# Shaping a minibinder against a CdiI immunity protein domain

The target is a CdiI immunity protein domain-containing protein from *Suttonella ornithocola*. Its binding site is mostly helical, with both nonpolar and charged side chains. All structures and effects of sequence changes described here are inferred by computation, not measured.

Target sequence: MNEELDNLLCEKYPKIFALRHDENSCMSRGFECGEGWFDLIDTLCASIQSYIDQENEAGNPVKQVVARQVKEKLYTLRFYYNAKEVNDPFIDGMIYFAERISEKIPQE

Starting binder, 84 residues: MEIKLKKKYRVLLASLKKGGKSRKVYLIIEKVEIDEDGKVRIYARIRRISDGKEEDEYMIFDLPIKLKDEKGLIKFIRFYAKRQ

Predicted structure:
């Protein structure tokens, strides 16, 4: 994904992409997919962050999603995150849905 | 159990301009079902718009999540809809 769109996603979702520049994380490689998935990733991250913020504000603890790697593999979006810490079926469902949707969107 | 949505949720999936041509892709969620075990099935259309032409592809998504009721499902879908 080009530098401009990479920067936009990291600026909009700094908590999700907190590891973007951590050399010990695969996320330091940036978004290893085409720009055709920018709007999908933007929608997914907005949905995740809005859910986290709303649940915590309502007193239902949800841990922050932190992306560990975002890439294309076998024509499908792969969004890897701290799943063991978060352990939330809504977030799993959001990510699964986005990954299946990506199969219908040319990334280029 | 089928849950009829009060409105069709439209989600922008892609908006690209390439070589003077434009392309937009939307997901349109039409209906949702929750089975007896709480498993979620989403009936949707992928709408592709390219240079004034519009094509729909009908899709069924079986999600590996369980939701209790209509409230949980509407909440899930609304998080995907862009808010103004």
């Amino acid at each position: 994904m080009n530098e401009e769109l990479d920067n936009l996603l990291c600026e909009k979702y700094p908590k999700i992409f907190a590891l973007r520049h951590d050399e010990n994380s695969c996320m330091s490689r940036g978004f290893e997919c085409g720009e055709g998935w920018f709007d999908l990733i933007d929608t997914l991250c907005a949905s995740i962050q809005s859910y986290i913020d709303q649940e915590n504000e309502a007193g239902n603890p949800v841990k922050q999603v932190v992306a560990r790697q975002v890439k294309e593999k076998l024509y499908t979006l792969r969004f890897y995150y701290n799943a063991k810490e978060v352990n939330d079926p809504f977030i799993d469902g959001m990510i699964y849905f986005a990954e299946r949707i990506s199969e219908k969107i040319p990334q280029e | 159990m089928e849950i009829k949505l009060k409105k069709k949720y439209r989600v922008l999936l892609a908006s690209l301009k390439k070589g003077g041509k434009s392309r937009k892709v939307y997901l349109i969620i039409e209906k949702v079902e929750i089975d007896e075990d709480g498993k979620v099935r989403i009936y949707a259309r992928i709408r592709r718009i390219s240079d004034g032409k519009e094509e729909d592809e009908y899709m069924i998504f079986d999600l590996p999540i369980k939701l209790k009721d209509e409230k949980g499902l509407i909440k899930f879908i609304r998080f995907y809809a862009k808010r103004q």

The binder meets the site with four strands, a loop and a helix. Each step alters the running best, initially this starting design.

## Step 1: Leu13→Phe, Ala14→Gly

In the first strand, Leu13 rests against target Ile101 and Ile105 and shares a backbone hydrogen bond with target Leu40. Ala14 only grazes the site. The pair presumably makes the binder inferior to the running best. Phe13 keeps the bond but trades target Ile105 for Leu40 and Thr43. The ring may fit less well, or glycine may loosen the strand.

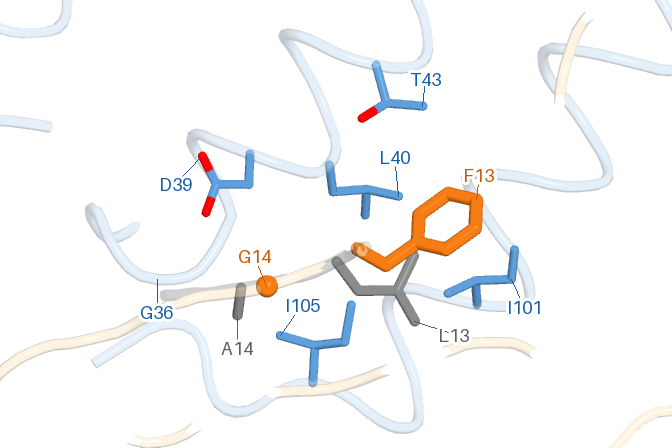
Leu13→Phe and Ala14→Gly near target Leu40, Ile101 and Ile105, with old side chains gray, new ones orange and target residues blue. Here and below, any dashes link polar atoms that lie close in one sampled model; some don't hold up in repeat predictions, and the text doesn't count them.

## Step 2: Ser15→Asn, Gly72→Glu

Ser15 hydrogen-bonds through its backbone to target Asp39, and Gly72, in the helix, brushes target Phe90. Predicted recognition improves, and both changes are kept. These contacts persist, while binder Leu12 gains a backbone bond to target Thr43. Replacing glycine may also steady the helix.

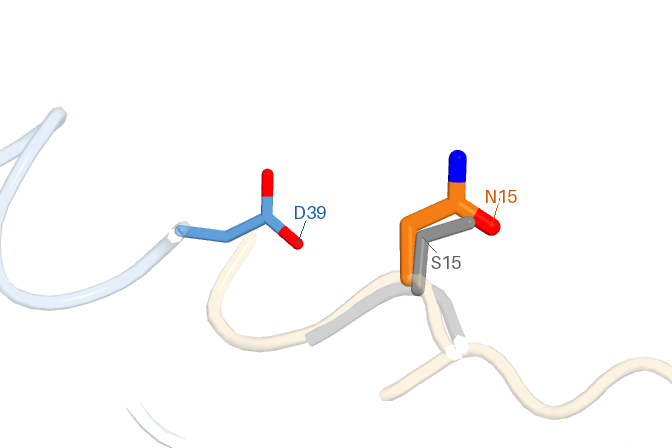
Ser15→Asn beside target Asp39.

## Step 3: Leu16→Arg, Phe76→Trp

Leu16 lies against target Gly36, and Phe76 covers target Phe90, Gly93, Met94 and Phe97. The variant is expected to grip more loosely than the running best. Yet Arg16 adds a salt bridge to target Glu35, and Trp76 bonds to the backbone of target Phe90. The contacts do not explain the loss.

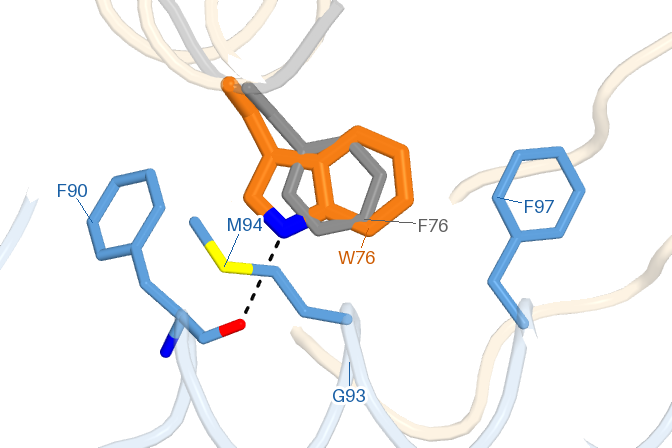
Phe76→Trp among target Phe90, Gly93, Met94 and Phe97.

## Step 4: Asn15→Pro, Arg48→Val, Lys75→Ser

Asn15 bonds to target Asp39, Arg48 bonds to the backbone of target Lys104, and Lys75 forms a salt bridge with target Glu55. This set is predicted to underperform the running best by far. All those links vanish, along with the backbone bonds of binder Leu12 and Leu13. Proline, which lacks an amide hydrogen, plausibly disrupts the first strand.

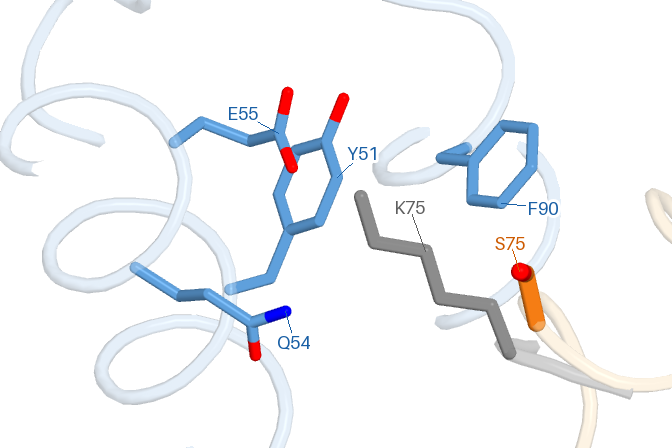
Lys75→Ser near target Tyr51, Gln54, Glu55 and Phe90.

## Step 5: Leu13→Asp, Arg48→His

Leu13 sits on target Ile101 and Ile105, while Arg48 reaches the backbone of target Lys104. The changes decrease predicted affinity, so both are dropped. Asp13 makes no lasting contact, and His48 loses the hydrogen bond. A carboxylate probably suits the two isoleucines poorly.

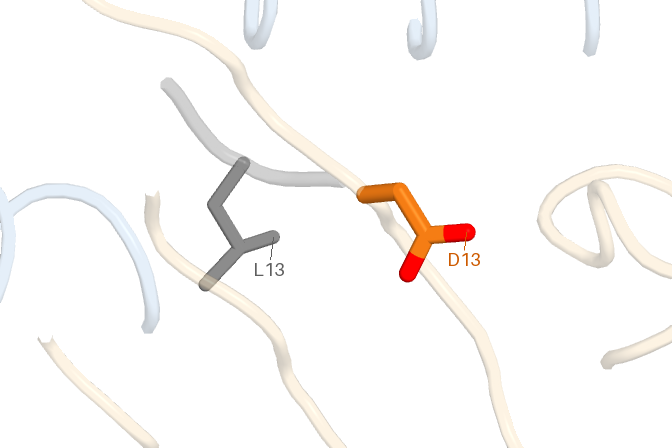
Leu13→Asp, with the earlier binder overlaid on the new pose.

## Step 6: Arg48→Tyr, Glu70→Asp, Tyr80→Phe

Arg48 bonds to target Lys104, and Glu70 has no stable partner. Tyr80, in the helix, lies on target Met94 and Phe97 and bonds to the backbone at Met94 and Ala98. The variant gains predicted affinity and becomes the running best. Tyr48 preserves its bond, while Phe80 adds packing on target Ile101 and a backbone bond to Ser47. Losing the hydroxyl may suit this largely nonpolar pocket.

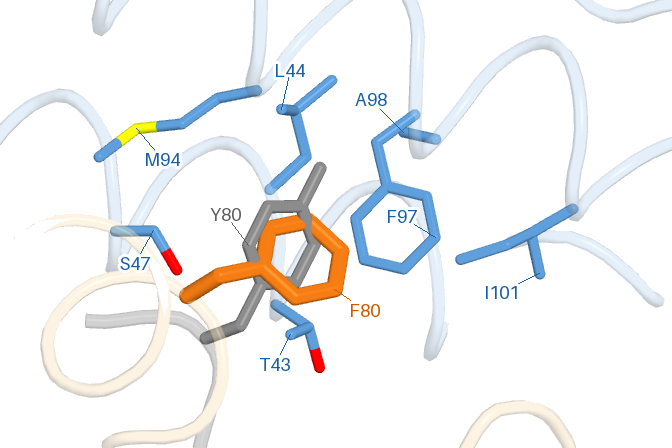
Tyr80→Phe among target Ser47, Met94, Phe97 and Ile101.

## Step 7: Leu67→Glu, Phe76→Tyr

Leu67, in the loop, and Phe76 both touch target Phe90, and Phe76 also covers Gly93 and Met94. The pair presumably makes binding far weaker. Glu67 disengages, Tyr76 leaves target Gly93, and binder Ile65 loses its packing. This patch appears to resist added polarity.

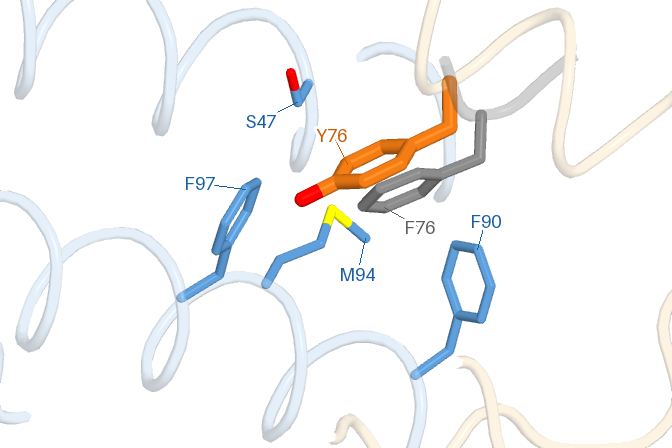
Phe76→Tyr near target Phe90, Met94 and Phe97, with the earlier binder overlaid on the new pose.

## Step 8: Leu12→Val, Phe80→Tyr

Leu12 skims target Asp39 and Thr43, and Phe80 nestles against target Met94, Phe97 and Ile101. Modelled recognition is poorer than in the running best. Both new residues make hydrogen bonds, but Tyr80 gives up target Ile101 and Ser47. Together with step 6, this suggests a preference for phenylalanine, though neither step isolates it.

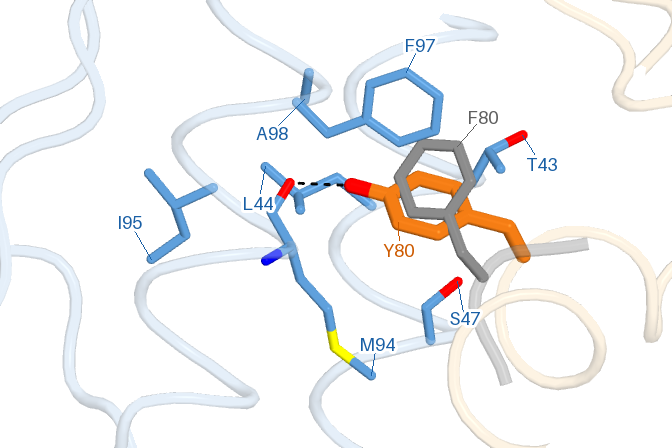
Phe80→Tyr among target Thr43, Met94, Phe97 and Ala98.

## Step 9: Leu73→Val, Phe79→Leu

Leu73 makes no regular contact, whereas Phe79 spans target Ser50, Tyr51, Gln54 and Met94. The binder is expected to grip more tightly, and both changes carry forward. Leu79 keeps a backbone bond to target Ser47 and lies against Tyr51, Phe90 and Met94. The smaller side chain may let the helix resettle, since binder Lys82 now bonds to target Ser50.

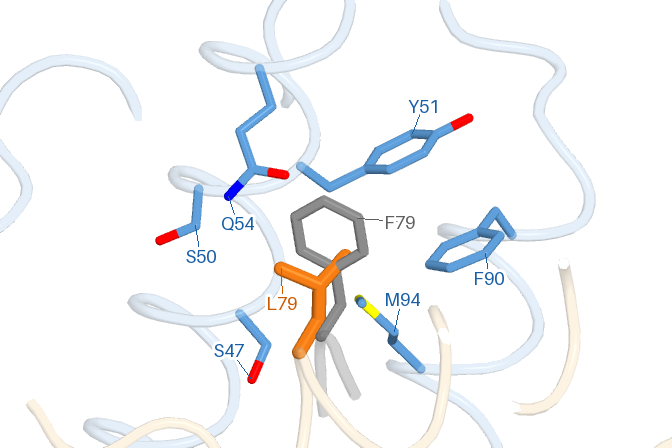
Phe79→Leu near target Ser47, Tyr51, Phe90 and Met94.

## Step 10: Pro64→Met, Ile65→Phe

In the loop, Pro64 leans on target Tyr96, and Ile65 on target Asp92 and Gly93. The pair falls far below the running best in predicted binding. Met64 scarcely reaches its partner, and Phe65 exchanges target Asp92 for Pro89. Proline's rigidity and isoleucine's compact shape may hold the loop in place.

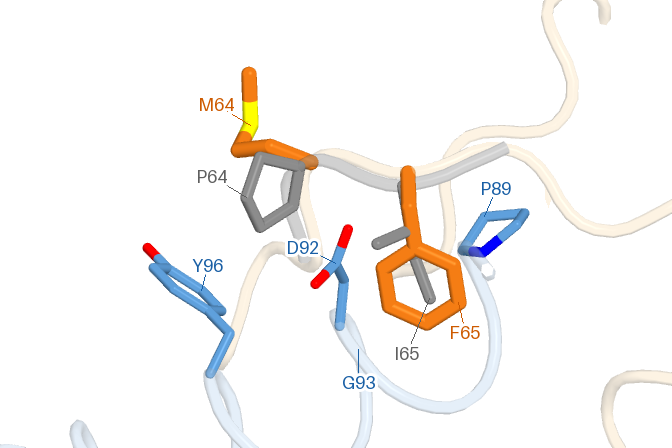
Pro64→Met and Ile65→Phe near target Pro89, Asp92, Gly93 and Tyr96.

## Step 11: Tyr48→Ile, Asp70→Lys

Tyr48 bonds to the backbone of target Lys104, and Asp70 has no fixed partner. Predicted affinity is essentially unchanged, so the running best stands. Ile48 cannot make the bond, which seems dispensable or is perhaps offset by a new salt bridge from binder Lys18 to target Glu35.

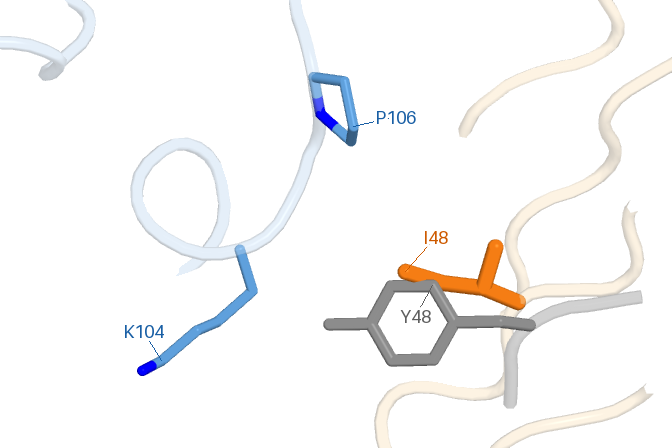
Tyr48→Ile near target Lys104 and Pro106.

## Step 12: Ile42→Val, Lys66→Arg, Lys82→Ala

Ile42, in the third strand, touches target Phe97. Lys66 brushes target Pro89, and Lys82 bonds to target Ser50. The variant loses predicted affinity. Val42 still meets its partner, but Arg66 and Ala82 engage nothing. The missing bond or thinner packing could be responsible.

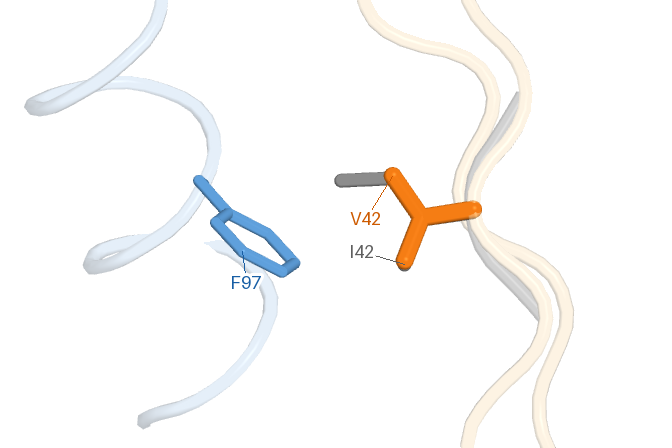
Ile42→Val beside target Phe97.

## Step 13: Arg23→Ile, Ser50→Ile, Arg83→Lys

Of these binder residues, only Arg23 even grazes the target, at Pro106. The set presumably makes a superior binder, and it is retained. None of the new side chains holds a contact, though binder Leu12 now meets target Asp39 and binder Lys18 meets target Glu108. The benefit may be indirect, as isoleucine favors strands such as those bearing positions 23 and 50.

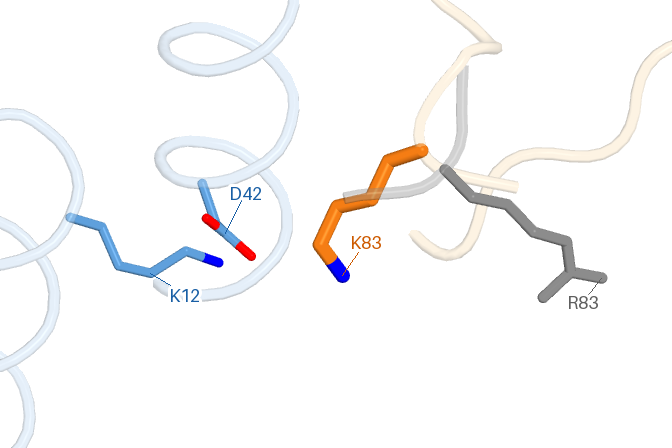
Arg83→Lys with target Lys12 and Asp42.

## Step 14: Val11→Ala, Glu54→Val, Asp69→Asn

Val11 lightly touches target Thr43, while Glu54 and Asp69 have no persistent target partners. Computed recognition is far poorer than in the running best. The new residues engage the target no differently, and contacts elsewhere are both gained and lost, leaving so large a drop unexplained.

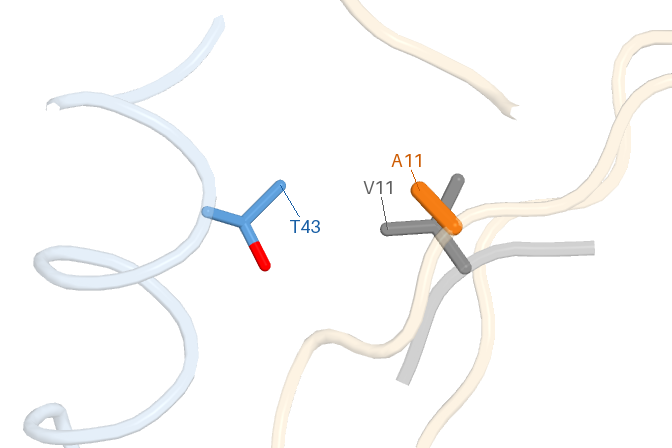
Val11→Ala beside target Thr43.

## Step 15: Ile65→Leu, Leu67→Met

Ile65 rests on target Asp92 and Gly93, and Leu67 on target Phe90. The variant is expected to grip more loosely and is set aside. Leu65 retains only target Gly93, and Met67 loses its partner. Both are still nonpolar, so shape probably matters in this loop.

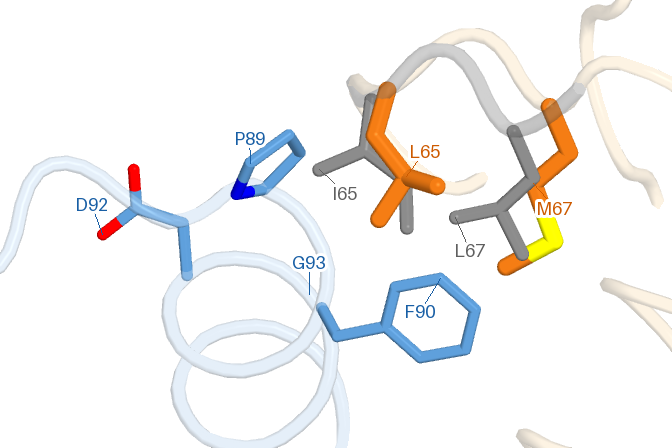
Ile65→Leu and Leu67→Met near target Pro89, Phe90, Asp92 and Gly93.

## Step 16: Glu72→Met, Lys75→Arg

Both helix residues lie against target Phe90, and Lys75 also pairs with target Glu55. The variant is predicted to outperform the running best and replaces it. Met72 offers target Phe90 a nonpolar partner. Arg75 leaves that ring but keeps the salt bridge, packs against target Tyr51 and bonds to Gln54, probably helped by its broad guanidinium group.

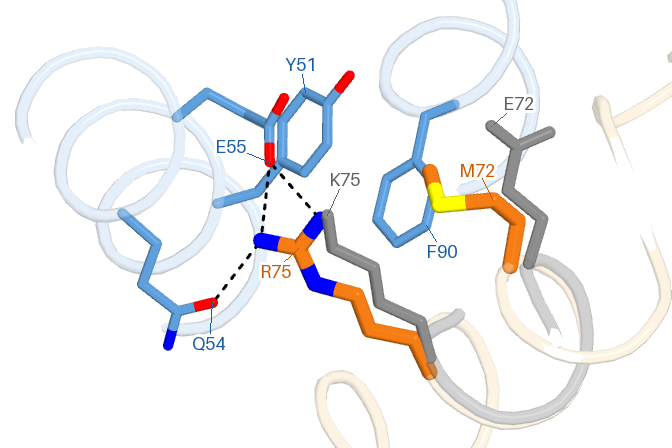
Glu72→Met and Lys75→Arg near target Tyr51, Gln54, Glu55 and Phe90.

## The resulting design

The best design overall combines steps 2, 6, 9, 13 and 16. It is predicted to bind far better than the starting design, with a confidently modelled interface.

Final sequence: MEIKLKKKYRVLLANLKKGGKSIKVYLIIEKVEIDEDGKVRIYARIRYIIDGKEEDEYMIFDLPIKLKDDKMVIRFIRLFAKKQ

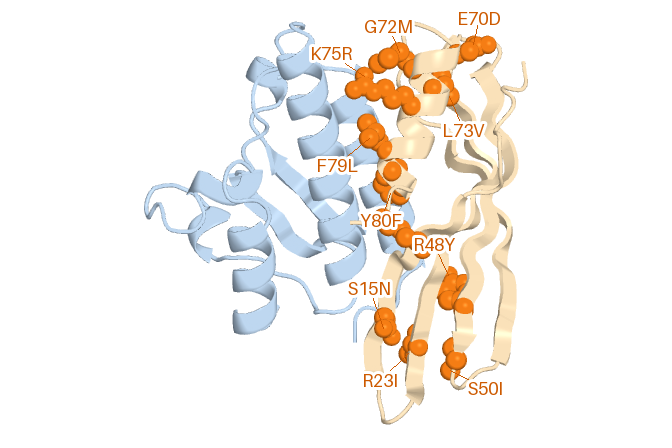
The final complex, with the target pale blue, the binder pale orange and side chains that differ from the start as orange spheres.

## What this target wants

Because changes came in groups, preferences at single positions remain inferences. The predictions favor nonpolar cover over target Phe90, Gly93, Met94, Tyr96, Phe97 and Ile101. The binder's helix supplies Met72, Phe76, Leu79 and Phe80, its loop supplies Pro64, Ile65 and Leu67, and its strands add Leu27, Ile42 and Phe61.

Around that core, they favor leucine at binder position 13 and a first strand free to make backbone bonds to target Leu40 and Asp39. Position 75 suits a long, positive side chain facing target Glu55, while binder Glu57 pairs with target Lys104. Binder positions 48 and 70 appear more tolerant.

The predictions argue against proline at binder position 15, acidic residues at 13 or 67, larger rings at 76 and reshaping the loop. Extra hydrogen bonds alone do not ensure better predicted binding, least of all where they cost nonpolar fit.